The target is tRNA 2-thiouridine synthesizing protein A from Amorphus, possibly a single domain of it: MLSTRDEDDKMSAGSPNGEETHLDLKGLKCPMPVLRLAKAIRSADEGARFRVEATDPMAKLDVAHFCNTKGHRLLESAEGEDGVLSFLVEAGGPTAEATD

The starting binder is a nanobody, numbered sequentially rather than by an antibody scheme: QVQLVESGGGSVQAGGSLRLSCAASGNTLSDYATGWFRQAPGKEREGVAALYAEIGIAYYADSVKGRFTVSLDNAKNTVYLQMNSLKPEDTALYYCAAKRLYEGVTYLDLGGYVYWGQGTQVTVSA

Predicted structure:
């Protein structure tokens, strides 16, 4: 299903290669950015990568805490000129507390 | 789908401690946010603590920060509220509640919580 019409498809949140998933979580208030990230990680394999954008300043602390507590890797954390926070998170394996 | 039963209430002198338990049956609490609420005589029910166990984050009302701690025991499907340094103003009927993780707008607001226990009384004497 590779076609020449990809400009609009990138807004569909599809993951054509499955290596990095983009999560646009701008405008959401905590804890929602972390809840959405956790949901995406729950259905993904170990090593899956997620590019997260958020605007609530608390997300910087919450994402870092979530990764540390649940055993995911926070590979990048940045703030852009518009105040948009960007994170790159790599899903951890069973070293996280994986319960029910 | 989720049934909640509180226990552990009682009477204690100011400065004392109590631990409330909220045992869940039906579904596991990992799919829910869990909250503790309280209602003192003549007052509105208010949020005390909320736990988002899936992400390891807890929230507390300002009046209890540093004194109360919420936790989950997954094996027992039970949420606890550890209450330390209790004050007479903590006297209330305490309720355990649950909501689905993505419903409601705030974690301490009653509006999103749809499953409720019947409450356990905590009385703190001066």
């Amino acid at each position: 299903m590779l076609s020449t019409r990809d400009e609009d498809d990138k807004m569909s949140a599809g993951s054509p290669n499955g290596e990095e998933t983009h999560l646009d979580l701008k405008g959401l208030k905590c804890p929602m950015p972390v809840l959405r990230l956790a949901k995406a990680i729950r259905s993904a394999d170990e090593g899956a990568r997620f590019r997260v954008e958020a605007t609530d300043p608390m997300a910087k602390l919450d994402v870092a805490h979530f990764c540390n507590t649940k055993g995911h890797r926070l590979l990048e954390s940045a703030e852009g000129e518009d105040g948009v926070l960007s994170f790159l998170v790599e899903a951890g394996g069973p070293t996280a507390e994986a319960t029910d | 789908q989720v049934q909640l039963v509180e226990s552990g209430g009682g009477s204690v002198q100011a400065g004392g401690s109590l631990r409330l338990s909220c045992a869940a049956s039906g579904n596991t609490l990992s799919d829910y946010a869990t909250g503790w609420f309280r209602q003192a005589p003549g007052k509105e029910r208010e949020g005390v603590a909320a736990l988002y166990a899936e992400i390891g984050i807890a929230y507390y009302a300002d009046s209890v920060k540093g004194r109360f701690t919420v936790s989950l025991d997954n094996a027992k499907n039970t949420v606890y509220l550890q209450m330390n340094s209790l004050k007479p103003e903590d006297t209330a009927l305490y309720y355990c509640a649950a909501k689905r993780l993505y419903e409601g707008v705030t974690y301490l607001d009653l509006g999103g919580y749809v499953y409720w226990g019947q409450g356990t009384q905590v009385t703190v004497s001066a």

The site spans helical target residues, including hydrophobic Val34, Leu35 and Phe66 and charged Arg42, Asp62 and Lys70, and loop residues such as Cys30, Pro31 and Asp56. The nanobody meets it mainly through its CDR2 and CDR3 loops. Every structure here, and every gain, loss or tie in binding, comes from computation rather than measurement. Each mutant is built on the baseline, the best design up to that point.

We begin with Tyr52→Ile in CDR2, which is predicted to underperform the baseline. The tyrosine rests against the target's Pro31 and Leu35, while the mutant has no reliable binding pose. Aromatic rings stack well on proline, and a shorter, branched side chain may be unable to fill that role.

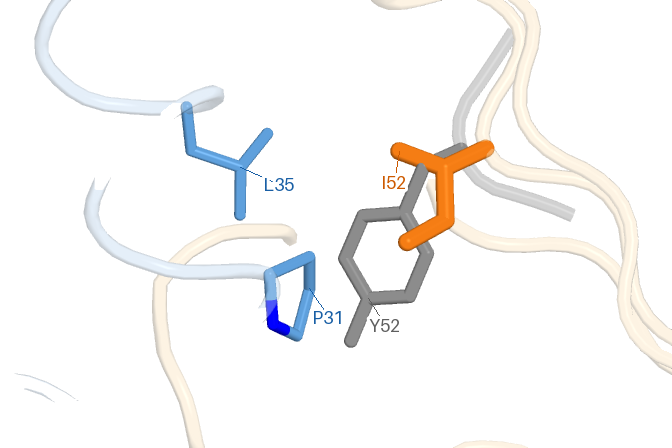
Tyr52→Ile beside the target's Pro31 and Leu35, with the old side chain gray, the new one orange and target residues blue. These views use one predicted model apiece and draw its polar contacts as dashes; the text goes by what most predictions agree on, which may be fewer bonds.

The mutant combining Thr28→Asn, Ile57→His and Tyr102→Trp is expected to bind less avidly than the baseline. Originally, Thr28 in CDR1 grazes the target's Asp100, Ile57 in CDR2 lies against its Asp62, and Tyr102 in CDR3 covers its Leu35 and Lys39. The mutant cannot be placed with confidence, and the blame could fall on any of the three.

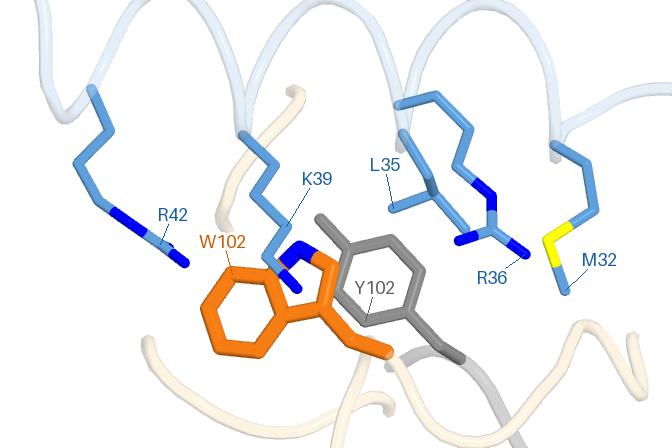
Tyr102→Trp laid onto the earlier pose, near the target's Leu35 and Lys39.

Together, Ala53→Asp, Ile57→Asn and Leu101→Tyr seem to diminish predicted affinity sharply. In the baseline, Ala53's backbone hydrogen-bonds to the target's Lys70, and Leu101 in CDR3 touches its Leu35. No convincing pose remains. Adding polarity to CDR2 or bulk beside Leu35 could each be costly.

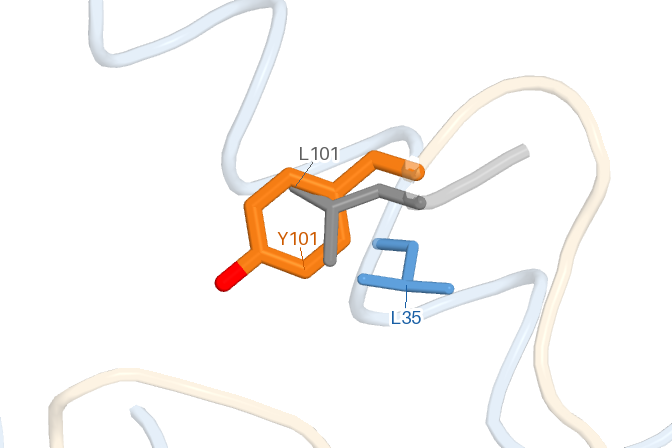
Leu101→Tyr laid onto the earlier pose, beside the target's Leu35.

With Ser30→Glu and Tyr52→Phe, the binder is predicted to perform like the baseline, which stays unchanged. Position 30 in CDR1 makes no lasting contact either way. Phenylalanine keeps the packing on the target's Pro31 and Leu35, suggesting that the ring matters more than the hydroxyl.

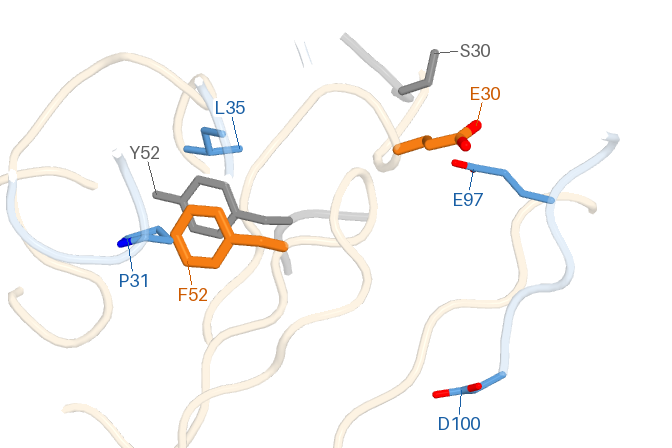
Tyr52→Phe and Ser30→Glu, with the target's Pro31, Leu35, Glu97 and Asp100.

The Gly56→Ser mutant is expected to bind about as well as the baseline. This CDR2 position keeps its backbone hydrogen bond to the target's His65, and serine adds a contact with the target's Thr69. A small side chain apparently fits without helping, so glycine stays.

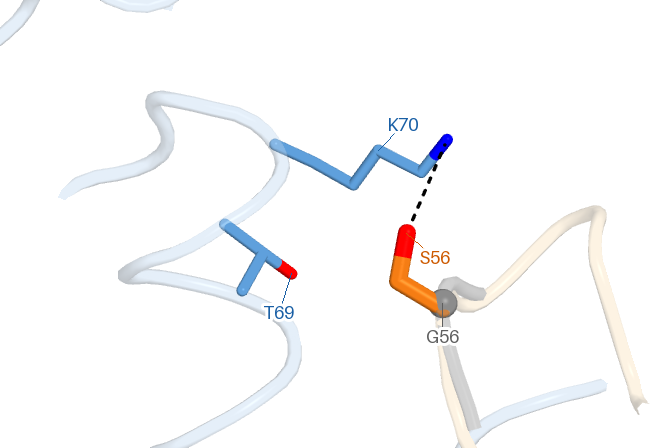
Gly56→Ser near the target's Thr69 and Lys70.

Combining Tyr52→Leu, Ile57→His and Tyr102→Gln seems to lower predicted affinity and leaves the pose uncertain. The mutant gives up two rings that lie on the target's Leu35, along with the isoleucine beside its Asp62. This fits a need for an aromatic residue at 52, though it does not isolate that mutation.

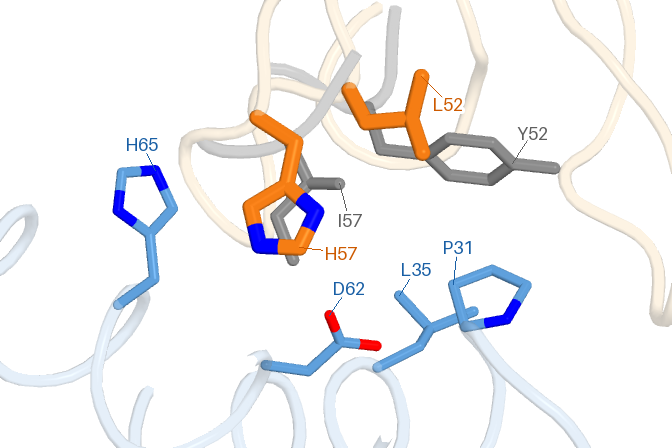
Ile57→His and Tyr52→Leu, with the target's Pro31, Leu35, Asp62 and His65.

Tyr52→Lys is predicted to underperform the baseline by a wide margin, with no dependable pose. A flexible, charged side chain replaces the ring on the target's Pro31 and Leu35, and these nonpolar residues probably offer nothing to compensate for burying a charge.

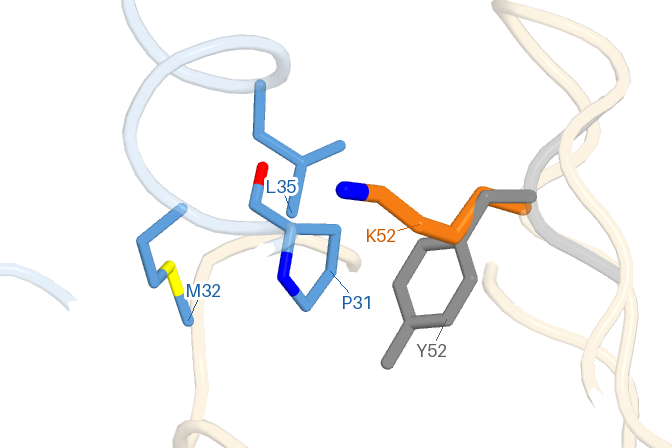
Tyr52→Lys laid onto the earlier pose, near the target's Pro31, Met32 and Leu35.

The Ile57→Lys mutant is predicted to bind far less avidly than the baseline. Because Ile57 touches the target's Asp62, you might expect lysine to form a salt bridge, yet no credible pose emerges. The position seems to need nonpolar packing despite its acidic neighbor.

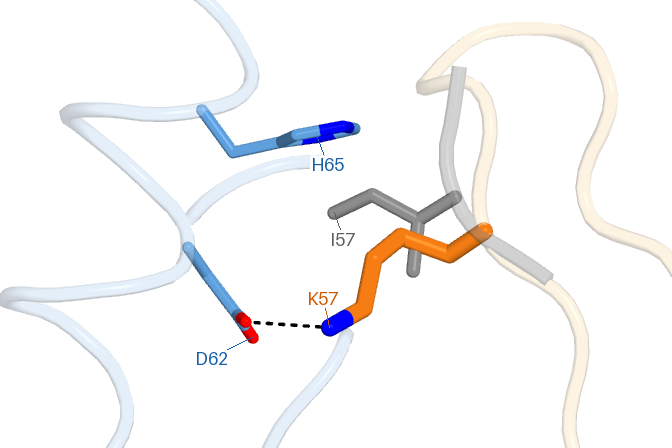
Ile57→Lys beside the target's Asp62 and His65.

Ser30→Tyr with Tyr107→Arg seems to enhance predicted affinity, and both mutations enter the baseline. Where serine had no steady partner, Tyr30 hydrogen-bonds to the target's Lys70. In CDR3, Arg107 trades packing on the target's Pro31 for a salt bridge with Asp56 and a hydrogen bond to the Cys30 backbone. The binder's Ile55 and Thr106 now touch Pro31, and Thr106 also bonds to that backbone. The added polar pairing plausibly helps, but the two mutations share the credit.

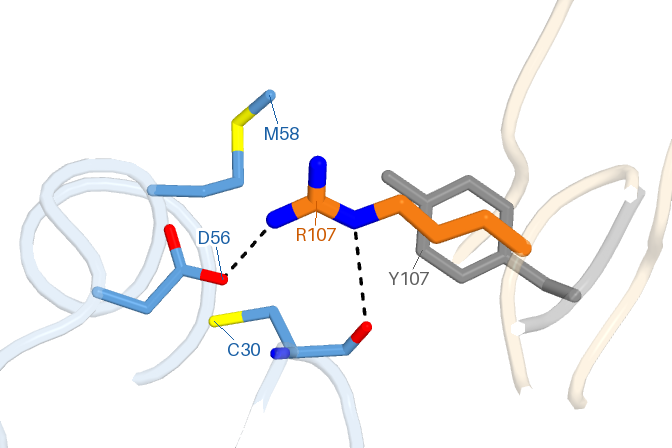
Tyr107→Arg, with the old binder laid onto the new pose, near the target's Cys30, Asp56 and Met58.

With Tyr32→Gly and Thr106→Ile, the binder is predicted to fall far below the baseline, and its pose becomes unreliable. Tyr32 in CDR1 has no stable target contact, whereas Thr106 bonds to the target's Cys30 backbone and rests on Pro31. Isoleucine lacks threonine's hydroxyl, a possible cause that this pair cannot establish.

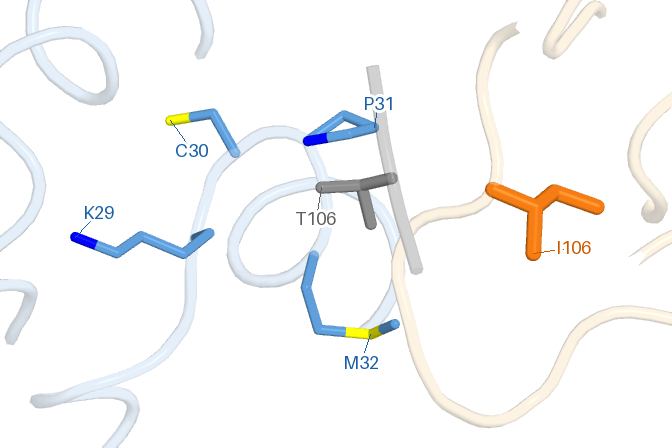
Thr106→Ile beside the target's Lys29, Cys30, Pro31 and Met32.

The mutant carrying Thr28→Ile and Leu29→Phe is expected to bind less avidly than the baseline. Neither CDR1 position engages the target steadily before or after, so the contacts do not explain the loss.

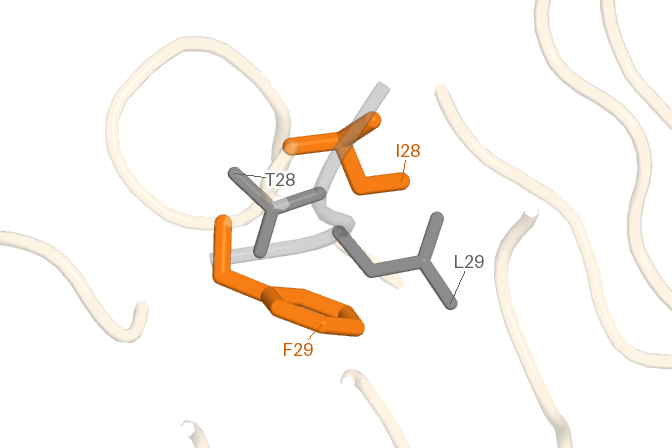
Leu29→Phe and Thr28→Ile, with no target residue close enough to draw.

Arg100→Leu with Thr106→Ile seems to reduce predicted affinity greatly. Position 100 in CDR3 has no regular target partner in either form. Ile106 leans on the target's Lys29, losing threonine's hydrogen bond to Cys30 and its packing on Pro31. Two large losses now share Thr106→Ile, which makes it suspect, although neither tests it alone.

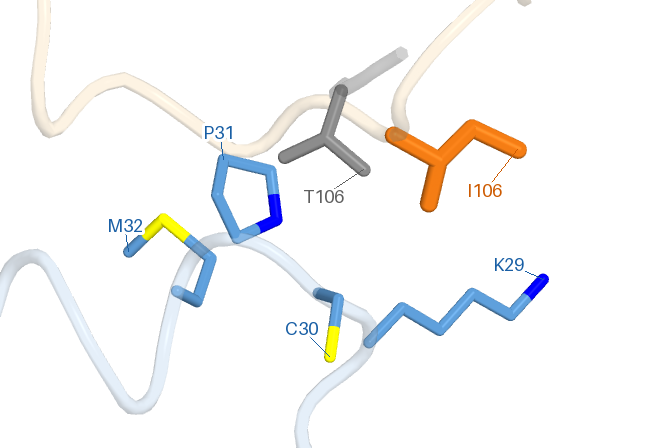
Thr106→Ile near the target's Lys29, Cys30 and Pro31.

Leu29→Phe with Gly112→Pro is predicted to underperform the baseline. Neither position holds the target directly, but the interface shifts: the binder's Ile55 and Thr106 leave the target's Pro31, the bond from Thr106 to Cys30 disappears, and the binder's Val105 meets the target's Lys29. Proline may reshape CDR3, though Phe29 also appeared in an earlier loss.

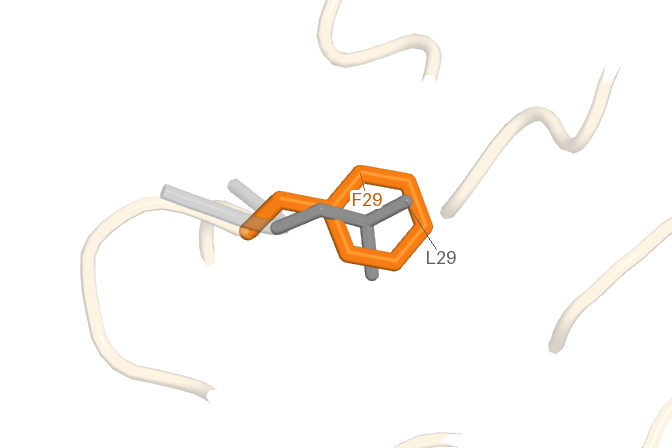
Leu29→Phe, with no target residue within drawing range.

The mutant with Thr28→Ile, Leu101→Asp and Tyr113→Glu is predicted to bind more avidly than the baseline, and all three carry forward. Asp101 gives up leucine's contact with the target's Leu35, while positions 28 and 113 remain without steady contacts. Val105 takes over from the binder's Ile55 and Thr106 on the target's Pro31, and Arg107 gains a backbone-to-backbone hydrogen bond with its Cys30. CDR3 may be better seated, but we cannot tell which mutation is responsible.

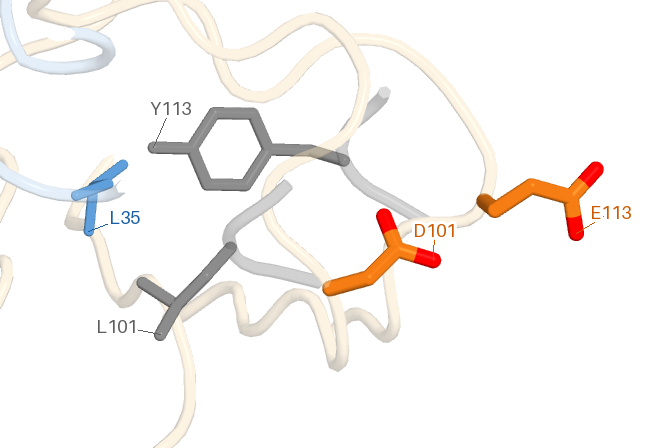
Leu101→Asp and Tyr113→Glu, with the target's Leu35.

Tyr30→Arg with Glu54→Asp seems to diminish predicted affinity. Position 30 exchanges its hydrogen bond to the target's Lys70 for a salt bridge with Glu97, and Asp54 in CDR2 keeps the salt bridge to the target's Arg42. The shorter acid may pair less comfortably, and an exposed salt bridge often adds little because water competes for both charges.

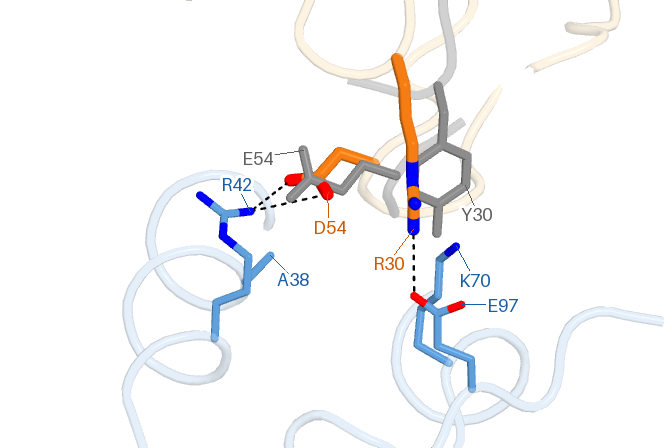
Glu54→Asp and Tyr30→Arg, with the target's Ala38, Arg42, Lys70 and Glu97.

Tyr32→Gly on its own is predicted to outperform the baseline, and it is kept. Neither residue makes a lasting target contact, and the binder's Tyr30 loses its bond to the target's Lys70, so the contacts leave the gain unexplained. The result casts more suspicion on Thr106→Ile in the earlier pairing, although the baseline has since changed.

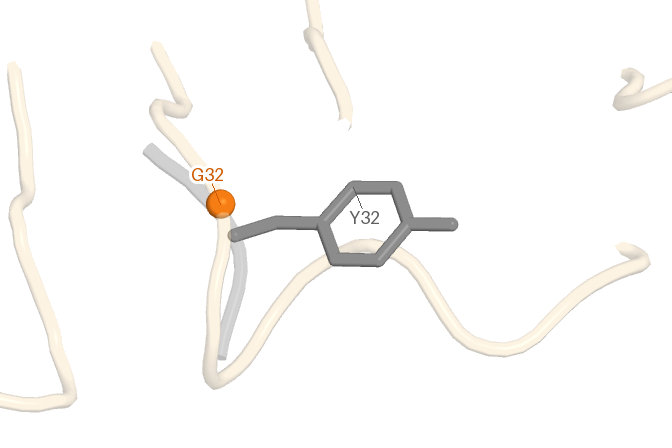
Tyr32→Gly, with no target residue near enough to show.

The mutant with Glu54→Asn and Tyr59→Asn is expected to bind much less avidly than the baseline, and it has no trustworthy pose. Glu54 supplies the charge that pairs with the target's Arg42. Tyr59, also in CDR2, by now lies against the target's Cys30, Pro31 and Asp62 and hydrogen-bonds to Asp62. Asparagine offers neither the charge nor the ring, and either loss could matter.

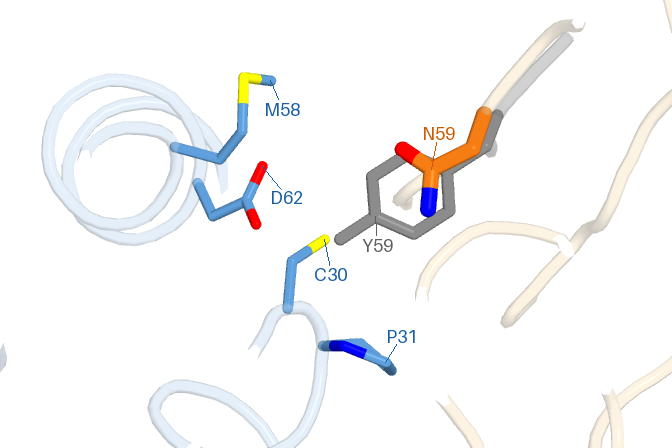
Tyr59→Asn near the target's Cys30, Pro31, Met58 and Asp62.

Ile55→Asp with Ile57→Asn seems to cut predicted affinity steeply, leaving no well-defined pose. In the baseline, Ile55 sits on the target's Val34, Leu35 and Phe66, and Ile57 on its Val34 and Asp62. Polar side chains would probably shed water against this hydrophobic patch and gain little in return.

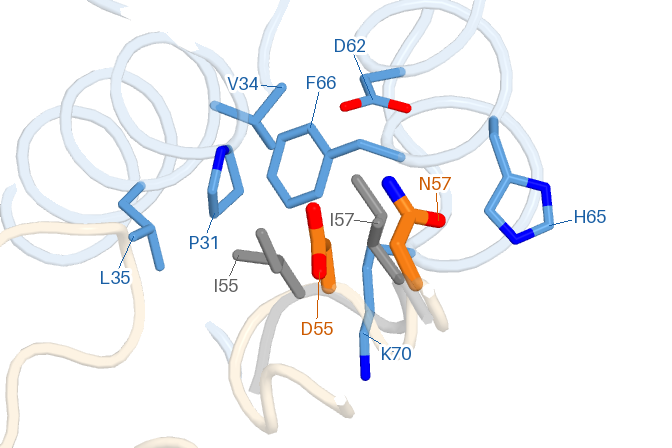
Ile55→Asp and Ile57→Asn laid onto the earlier pose, with the target's Val34, Leu35, Asp62 and Phe66.

The best design carries Thr28→Ile, Ser30→Tyr, Tyr32→Gly, Leu101→Asp, Tyr107→Arg and Tyr113→Glu. It has a confidently modelled interface and is predicted to bind far better than the starting nanobody: QVQLVESGGGSVQAGGSLRLSCAASGNILYDGATGWFRQAPGKEREGVAALYAEIGIAYYADSVKGRFTVSLDNAKNTVYLQMNSLKPEDTALYYCAAKRDYEGVTRLDLGGEVYWGQGTQVTVSA

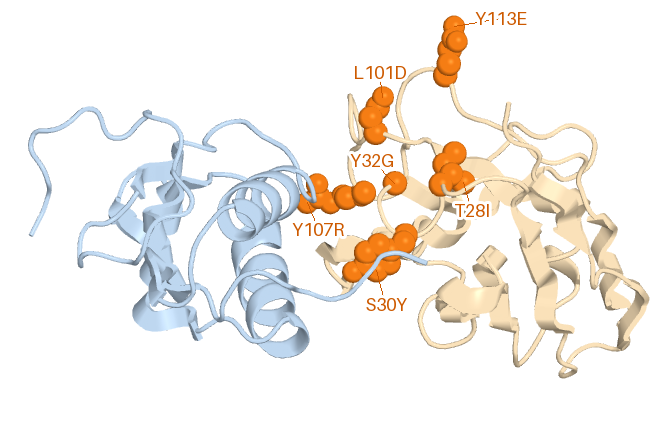
The final complex, with the target pale blue, the binder pale orange and side chains that differ from the start as orange spheres.

Against this target, the predictions favor a nonpolar center, with the binder's Ile55 and Ile57 covering the target's patch of Val34, Leu35 and Phe66. They favor an aromatic ring at binder position 52 and a valine at 105 against the target's Pro31, Tyr102 on its Leu35, and Tyr59 reaching from Pro31 to Asp62. Around that center, they favor glutamate at 54 for the target's Arg42, arginine at 107 for its Asp56 and Cys30 backbone, and a small residue at 56 whose backbone bonds to its His65.

The clearest things to avoid, going by the predictions for single mutations, are isoleucine or lysine at binder position 52 and lysine at 57. Other polar residues at 55 or 57, isoleucine at 106 and phenylalanine at 29 also look unfavorable, though they appear only in combinations. Positions without direct contacts, such as 32, deserve attention too, since they can move predicted affinity in ways the interface does not reveal.